# Substitutions in a minibinder against a Roizmanbacteria HPt domain

Target, an HPt domain-containing protein from Candidatus Roizmanbacteria (possibly a single domain of it): MVDFDLKSYTALYLKNAQEEIRLIRSFIDQKDVDVKTLHRVCHTLKGQSFFMGFDDIGLKALELETYFKAKLENTQVNEINVEAILTEIEKLIVVHVIPSKEGIHGSPPTRG

Starting binder: DAFRLYRRMVEAAEKASSDREGGEAMRRVLSEYKEEAREEGVSEEEIERTIFEAIKVALKYHFQ

Predicted structure:
Amino acid sequence: MVDFDLKSYTALYLKNAQEEIRLIRSFIDQKDVDVKTLHRVCHTLKGQSFFMGFDDIGLKALELETYFKAKLENTQVNEINVEAILTEIEKLIVVHVIPSKEGIHGSPPTRG
Amino acid sequence: DAFRLYRRMVEAAEKASSDREGGEAMRRVLSEYKEEAREEGVSEEEIERTIFEAIKVALKYHFQ
Repeated sequence: MVDFDLKSYTALYLKNAQEEIRLIRSFIDQKDVDVKTLHRVCHTLKGQSFFMGFDDIGLKALELETYFKAKLENTQVNEINVEAILTEIEKLIVVHVIPSKEGIHGSPPTRG
Repeated sequence: DAFRLYRRMVEAAEKASSDREGGEAMRRVLSEYKEEAREEGVSEEEIERTIFEAIKVALKYHFQ
């Protein structure tokens, strides 16, 4: 019996999520920060993550989206460590997408 | 086909009150399609292909 192609759904998400993370990193380093694009990319990552059922990633992307929306609207907002949040998202992606490297013992109970 | 399944997913998500509920609604549509297609005698390979393509379309276009 082969659980064929469940990895294919996760692989599609992974490809998109990695590109979105790359874009966020690229845009925050620019001299004239494109806050509108940053907000839009975070919104996309959030929606894709909730769609896949990765609610933990979705909530992190929501934090980023909320921050950039406030910046876009010139609303007072506490500064956040965007890079730290992106790093946390990447760790969560590994947990959800690459179970074989962490599945030696004590696998998550939500095996799909 | 995959585009019709994608449109069902989007319509379900649009009725939801939050992004989390929208995601759940889209996944529920996928489950409903799978059951309907099995009842109609569609092969598992074709069902999986249709779902895969619908997910691909959703990830590419819907959340933009």

The site centred on target Phe50 and Phe51, flanked by Lys46 and Asp55 on one side and Tyr9 and Leu12 on the other. Binder helix 2 lay against the phenylalanines and the charged pair, helix 3 ran past target Tyr9, Leu12 and Phe51, and the binder's tail reached target Thr44 and Gln48.

Structures and outcomes alike were computed, with changes in binding reflecting how favorably a model judged each interface. Every variant was built on and compared with the incumbent, the best design up to that point. Substitutions always refer to the binder.

## The surface around target Phe51

The combination of p.Asp19Leu, p.Arg27Tyr, p.Leu59Phe and p.Phe63Val gave a large predicted loss. The variant could not be placed reliably on the target. It gave up Asp19, which had formed a salt bridge with target Lys46, and Arg27, which had hydrogen-bonded to the backbone of target Phe50 and Phe51. It also reshaped both Leu59 and Phe63, which had rested on target Gln48 and Phe51. No single substitution could be blamed.

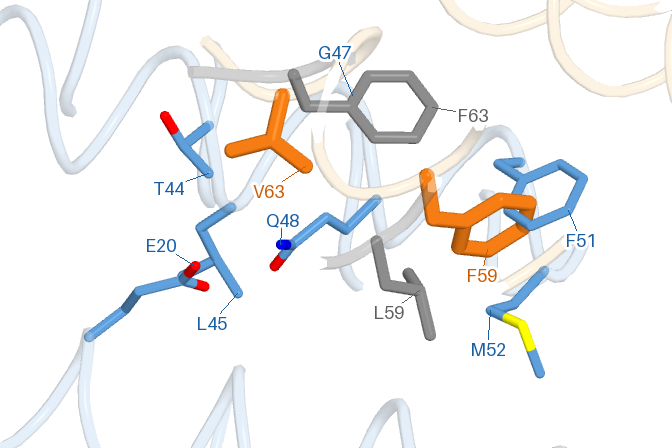
Substitutions p.Leu59Phe and p.Phe63Val, overlaid on the incumbent's pose near target Thr44, Gln48 and Phe51, with old side chains gray, new ones orange and target residues blue. Throughout, dashed lines are the polar contacts of just the one model drawn; the discussion ignores those that don't recur across predictions.

On its own, p.Met26Leu was predicted to be deleterious. Leucine still lay against target Phe51, and although binder Phe52 left target Ser8, new contacts appeared with target Phe4 and Leu6. These changes did not explain the loss, but unbranched, flexible methionine may have fitted the ring better.

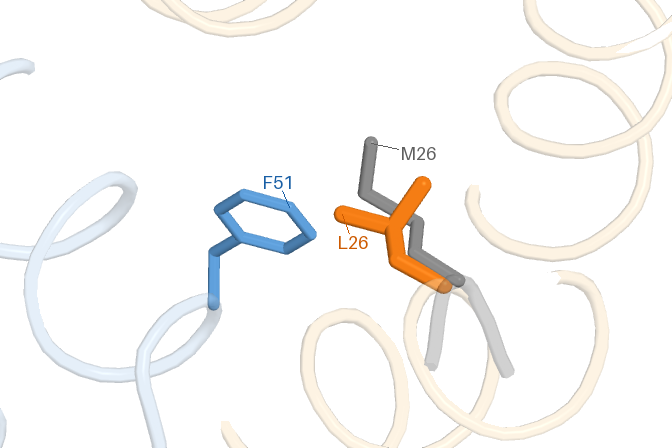
Substitution p.Met26Leu beside target Phe51.

The substitution p.Arg27Ala was predicted to destabilize the complex severely. Alanine only grazed target Phe4, and the hydrogen bonds to the backbone of target Phe50 and Phe51 vanished. Carbonyls at the end of a helix often lack partners, and arginine's long reach and multiple donors probably suited them.

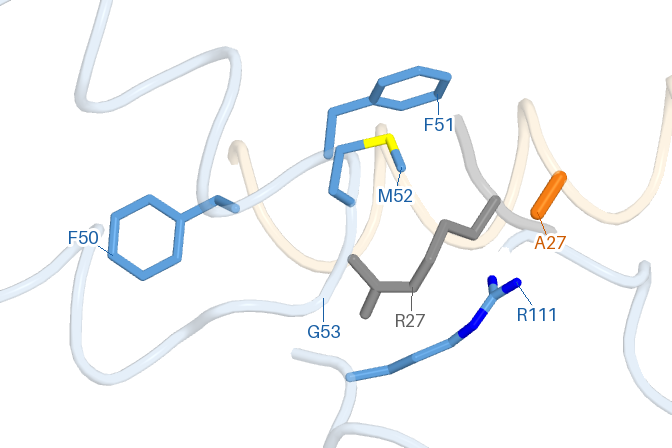
Substitution p.Arg27Ala near target Phe50, Phe51, Met52 and Gly53.

Pairing p.Lys56Glu with p.Phe63Leu produced a predicted loss. Glu56 touched target Leu12 as lysine had. Phe63 had covered target Thr44, Gly47, Gln48 and Phe51, with a backbone hydrogen bond to Thr44, whereas leucine merely brushed Thr44 and Gln48. A broad ring plausibly suited the flat patch over the glycine, although the charge reversal could also have contributed.

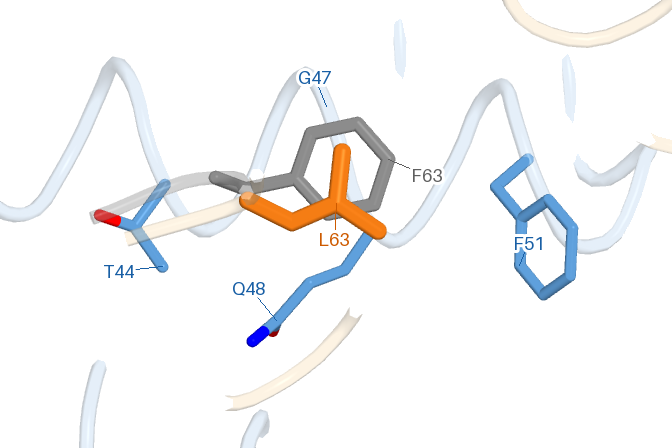
Substitution p.Phe63Leu near target Thr44, Gly47, Gln48 and Phe51.

A large predicted loss followed p.Asp19Glu, p.Met26Leu, p.Arg27Tyr and p.Leu59Ile together. No dependable pose emerged. The variant repeated the unfavorable leucine at position 26 and again removed Arg27, whose hydrogen bonds tyrosine was unlikely to reproduce.

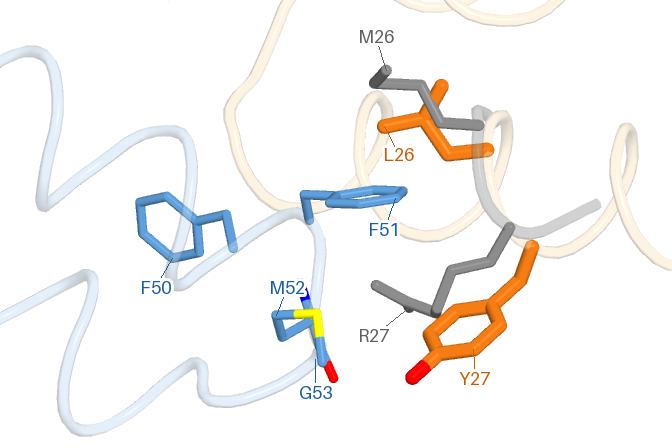
Substitutions p.Arg27Tyr and p.Met26Leu, overlaid on the incumbent's pose near target Phe50, Phe51 and Gly53.

## The rim and the helix 3 face

The substitution p.Ser31Ala was predicted to be beneficial, and this variant became the incumbent. Neither residue touched the target consistently, so contacts offered no explanation. Alanine favors helices more than serine does and may have steadied helix 2.

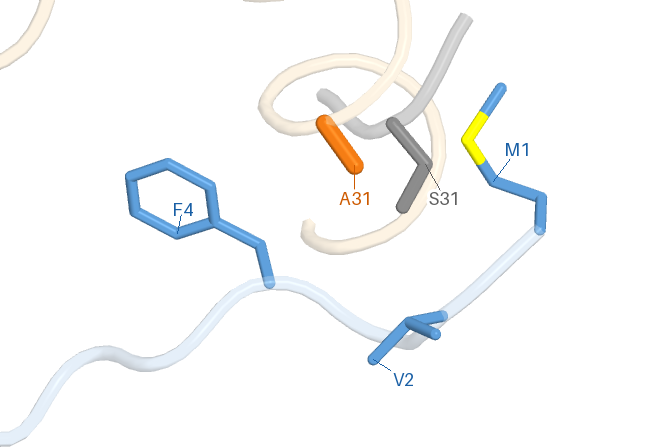
Substitution p.Ser31Ala near target Met1, Val2 and Phe4.

Together, p.Glu24Tyr, p.Glu48Lys, p.Ile55Arg and p.Phe63Pro were predicted to be strongly deleterious. The binding pose was left uncertain. Binder Glu24 and Glu48 had made little or no contact, so the likelier causes were the charge replacing Ile55, against target Tyr9 and Phe51, and the removal of the Phe63 ring.

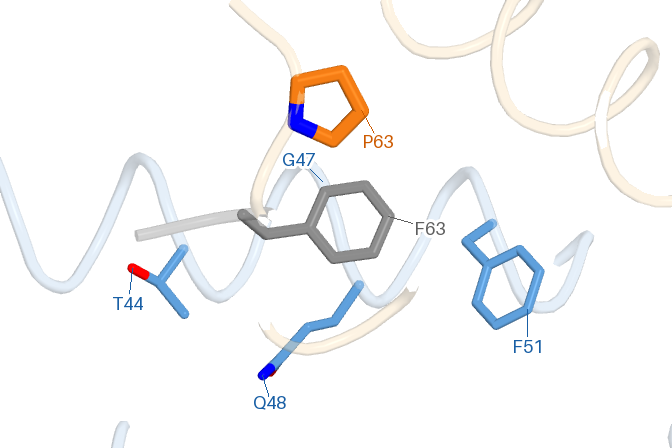
Substitution p.Phe63Pro, overlaid on the incumbent's pose near target Thr44, Gly47, Gln48 and Phe51.

Combining p.Asp19Asn and p.Phe52Met led to a large predicted loss. Uncharged Asn19 stayed on target Phe50 but lost the salt bridge to Lys46, while binder Met52 kept target Tyr9 and released Leu12. Binder Leu59 also lost its backbone hydrogen bond to target Gln48. A new hydrogen bond from binder Glu48 to target Tyr9 evidently did not compensate.

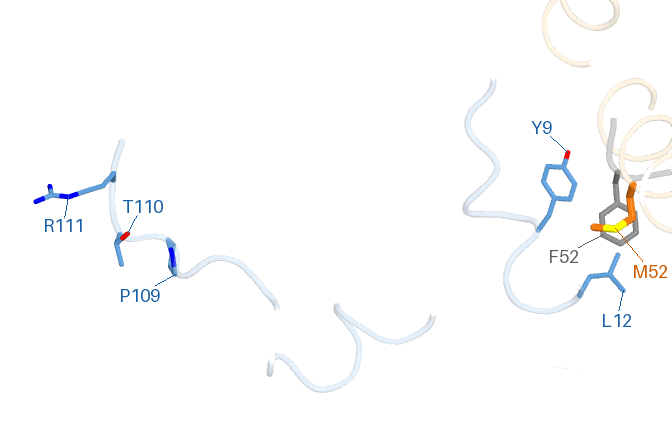
Substitution p.Phe52Met near target Tyr9 and Leu12.

The single change p.Asp19Glu was predicted to be neutral and was not retained. Glutamate preserved both the salt bridge to target Lys46 and the contact with Phe50, suggesting that either acid could serve here.

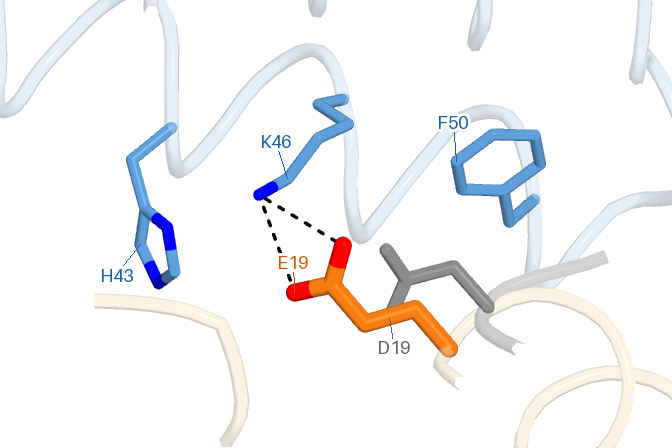
Substitution p.Asp19Glu near target His43, Lys46 and Phe50.

With p.Lys34Ile, the complex was predicted to be less stable. Both side chains leaned on target Phe4, but binder Lys56 lost touch with target Leu12. The cause was unclear, though a β-branched residue may have suited this helical position less well.

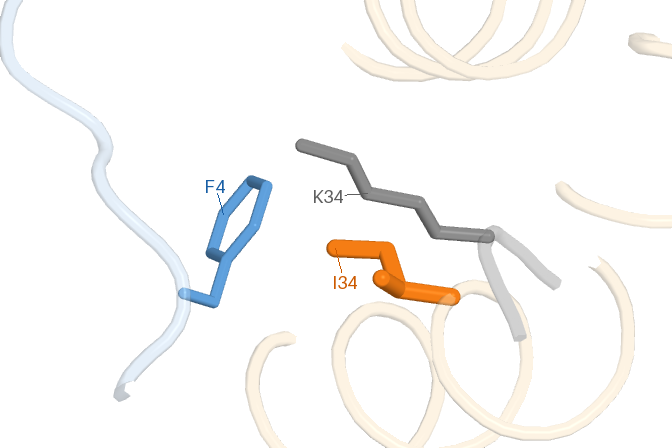
Substitution p.Lys34Ile beside target Phe4.

No appreciable change was predicted for p.Glu53Asp, and the incumbent stood. Neither acid made a lasting contact with the target.

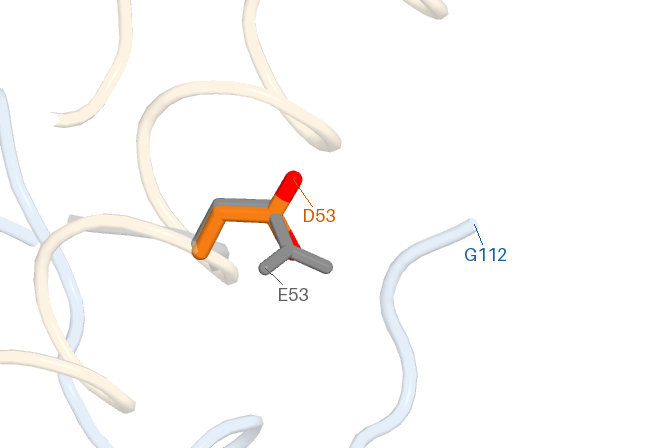
Substitution p.Glu53Asp near target Gly112.

## The flanks at target Phe50 and Tyr9

The pair p.Arg20Leu and p.Ala58Val yielded a predicted gain, and both were carried forward. Leu20 lay against target Phe50 and Asp55, as arginine had in the incumbent. Val58 settled onto target Phe51, which alanine had scarcely reached. Fuller nonpolar cover of the two rings was a reasonable explanation, but the individual contributions were not separated.

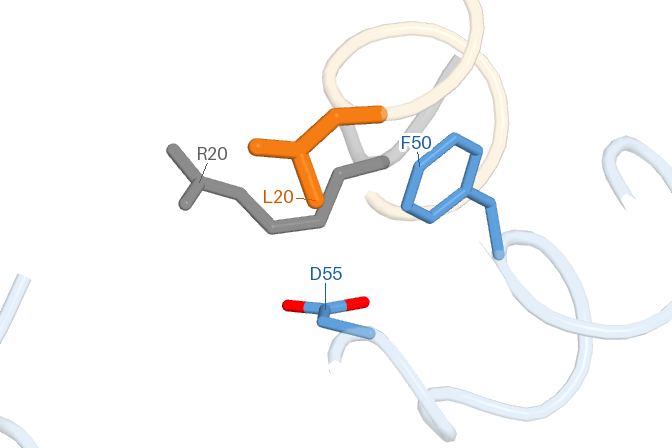
Substitution p.Arg20Leu near target Phe50 and Asp55.

Introduced alone, p.Asp19Pro was predicted to destabilize the complex. Proline remained on target Phe50 but lost Lys46 and the salt bridge, and binder Phe52 slipped off target Leu12. In this background, the missing charge pair probably mattered.

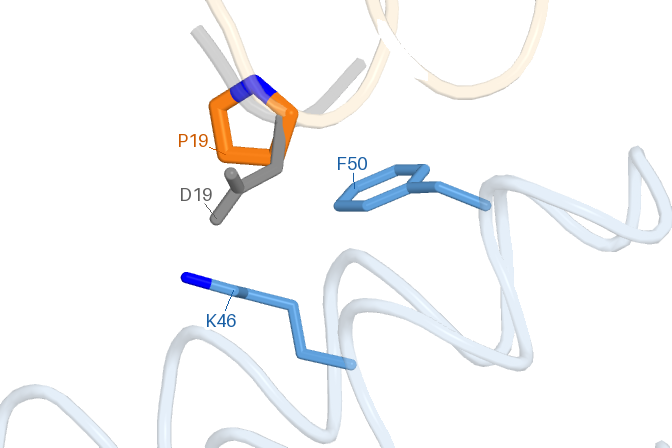
Substitution p.Asp19Pro near target Lys46 and Phe50.

A predicted loss accompanied p.Lys15Arg with p.Phe52Lys. Position 15 stayed clear of the target. Lys52 still reached target Tyr9 and Leu12, but no longer Ser8. Exchanging an aromatic ring for a slender, charged chain seemed the likelier cause in this setting.

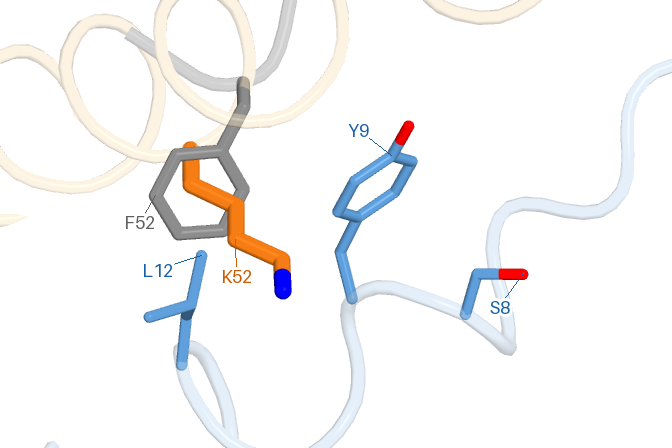
Substitution p.Phe52Lys near target Ser8, Tyr9 and Leu12.

The set p.Asp19Pro, p.Glu24Arg, p.Phe52Lys and p.Ile55Val was predicted to stabilize the complex and became the incumbent. Glu24 had sat near the like charge of target Asp55, and Arg24 turned that repulsion into a salt bridge. Val55 kept target Tyr9 and Phe51 and added Leu6. The target's N-terminal loop also became more engaged: binder Arg27 formed a salt bridge with Asp3, binder Arg28 met Val2, and binder Ala31 met Phe4.

There were apparent costs, since Pro19 touched target Lys46 and Phe50 without a salt bridge, and Lys52 retained only target Tyr9. Both had appeared in unfavorable variants, so the gain probably came from Arg24, Val55 or the way the four worked together.

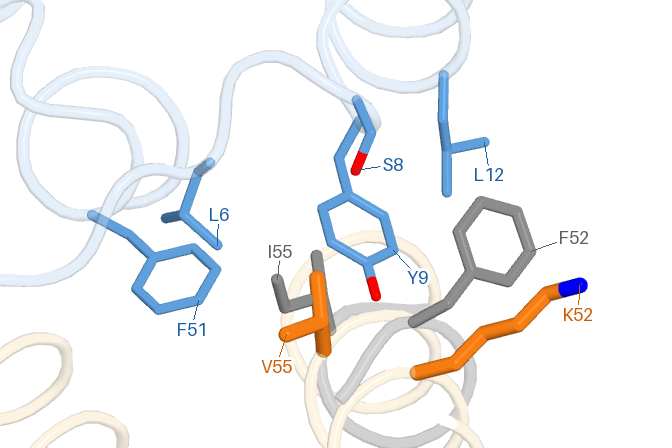
Substitutions p.Ile55Val and p.Phe52Lys near target Leu6, Tyr9, Leu12 and Phe51.

The effect of p.Leu20Val was predicted to be negligible, and leucine was kept. The shorter valine gave up target Asp55 but stayed on Phe50, suggesting that the contact with the acid contributed little.

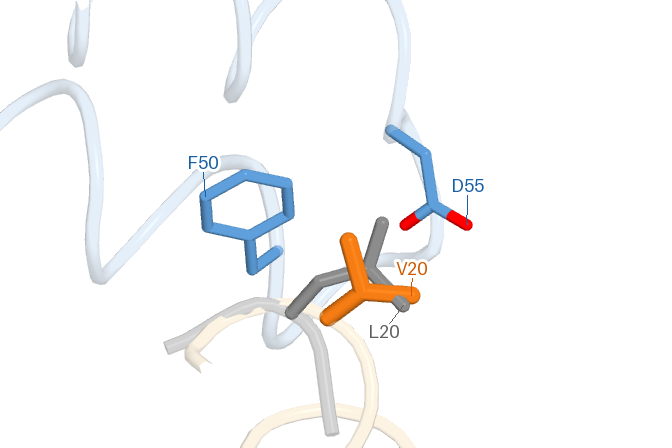
Substitution p.Leu20Val near target Phe50 and Asp55.

## The target's N-terminal loop

Jointly, p.Ala31Trp and p.Val58Leu caused a large predicted loss. Trp31 touched target Val2 as well as Phe4, and Leu58 remained on target Phe51. However, binder Arg27 lost its salt bridge to target Asp3, and binder Leu59 lost both its backbone hydrogen bond to target Asn16 and its contact with Met52. One or both larger side chains may have wedged the surfaces out of alignment.

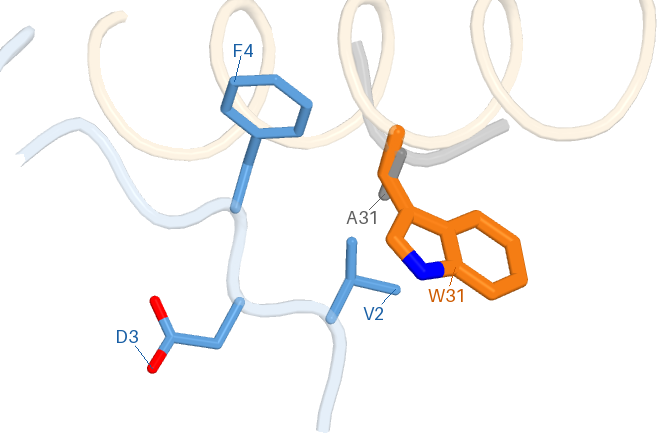
Substitution p.Ala31Trp near target Val2, Asp3 and Phe4.

The combination of p.Arg27Lys, p.Arg28Glu, p.Lys52Gln and p.Val55Leu was predicted to be deleterious. Lys27 kept the hydrogen bond to the backbone of target Phe51, but neither the one to Phe50 nor the salt bridge to Asp3. Glu28 left target Val2, while Gln52 and Leu55 kept their predecessors' partners. Binder Met9 and Pro19 also came away from the target, despite added contacts at target Tyr9. Lysine's single amino group probably could not match arginine's network, although its effect was not isolated.

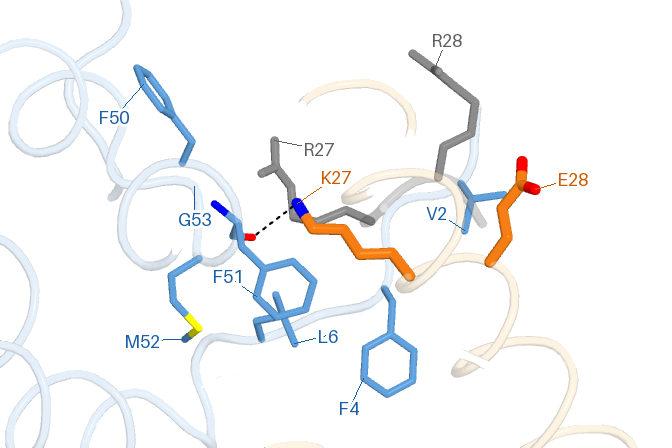
Substitutions p.Arg27Lys and p.Arg28Glu near target Val2, Leu6, Phe50 and Phe51.

## The interface as a whole

The best design carried p.Asp19Pro, p.Arg20Leu, p.Glu24Arg, p.Ser31Ala, p.Phe52Lys, p.Ile55Val and p.Ala58Val. Its interface was modelled with confidence and represented a large predicted gain over the starting binder.

Its sequence was: DAFRLYRRMVEAAEKASSPLEGGRAMRRVLAEYKEEAREEGVSEEEIERTIKEAVKVVLKYHFQ

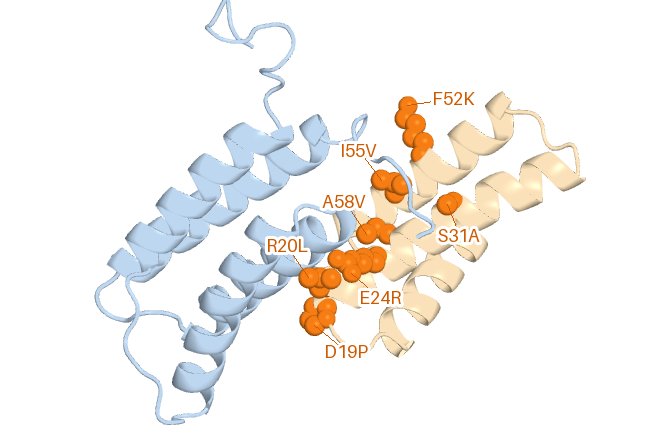
The whole complex, with the target pale blue, the binder pale orange and side chains that differ from the start shown as orange spheres.

The predictions favored a close-fitting nonpolar collar around target Phe51, formed by binder Met9, Met26, Leu30, Val55, Val58 and Leu59, with the ring of binder Phe63 spread over target Thr44, Gly47 and Gln48. Arginine was the best-supported polar anchor at binder position 27, where it engaged the backbone of target Phe50 and Phe51 and the charge of Asp3.

At the edges, the best design placed a positive residue at position 24 opposite target Asp55, an aliphatic one at 20 on target Phe50, and a small one at 31 beside target Phe4. An acid at 19 and an aromatic ring at 52 appeared useful, but could be given up alongside Arg24 and Val55.

The predictions argued against replacing Arg27 or Phe63, putting leucine at 26 or isoleucine at 34, and enlarging positions 31 and 58 together. They also disfavored, less certainly, a charge at binder position 55 or an acid facing target Asp55.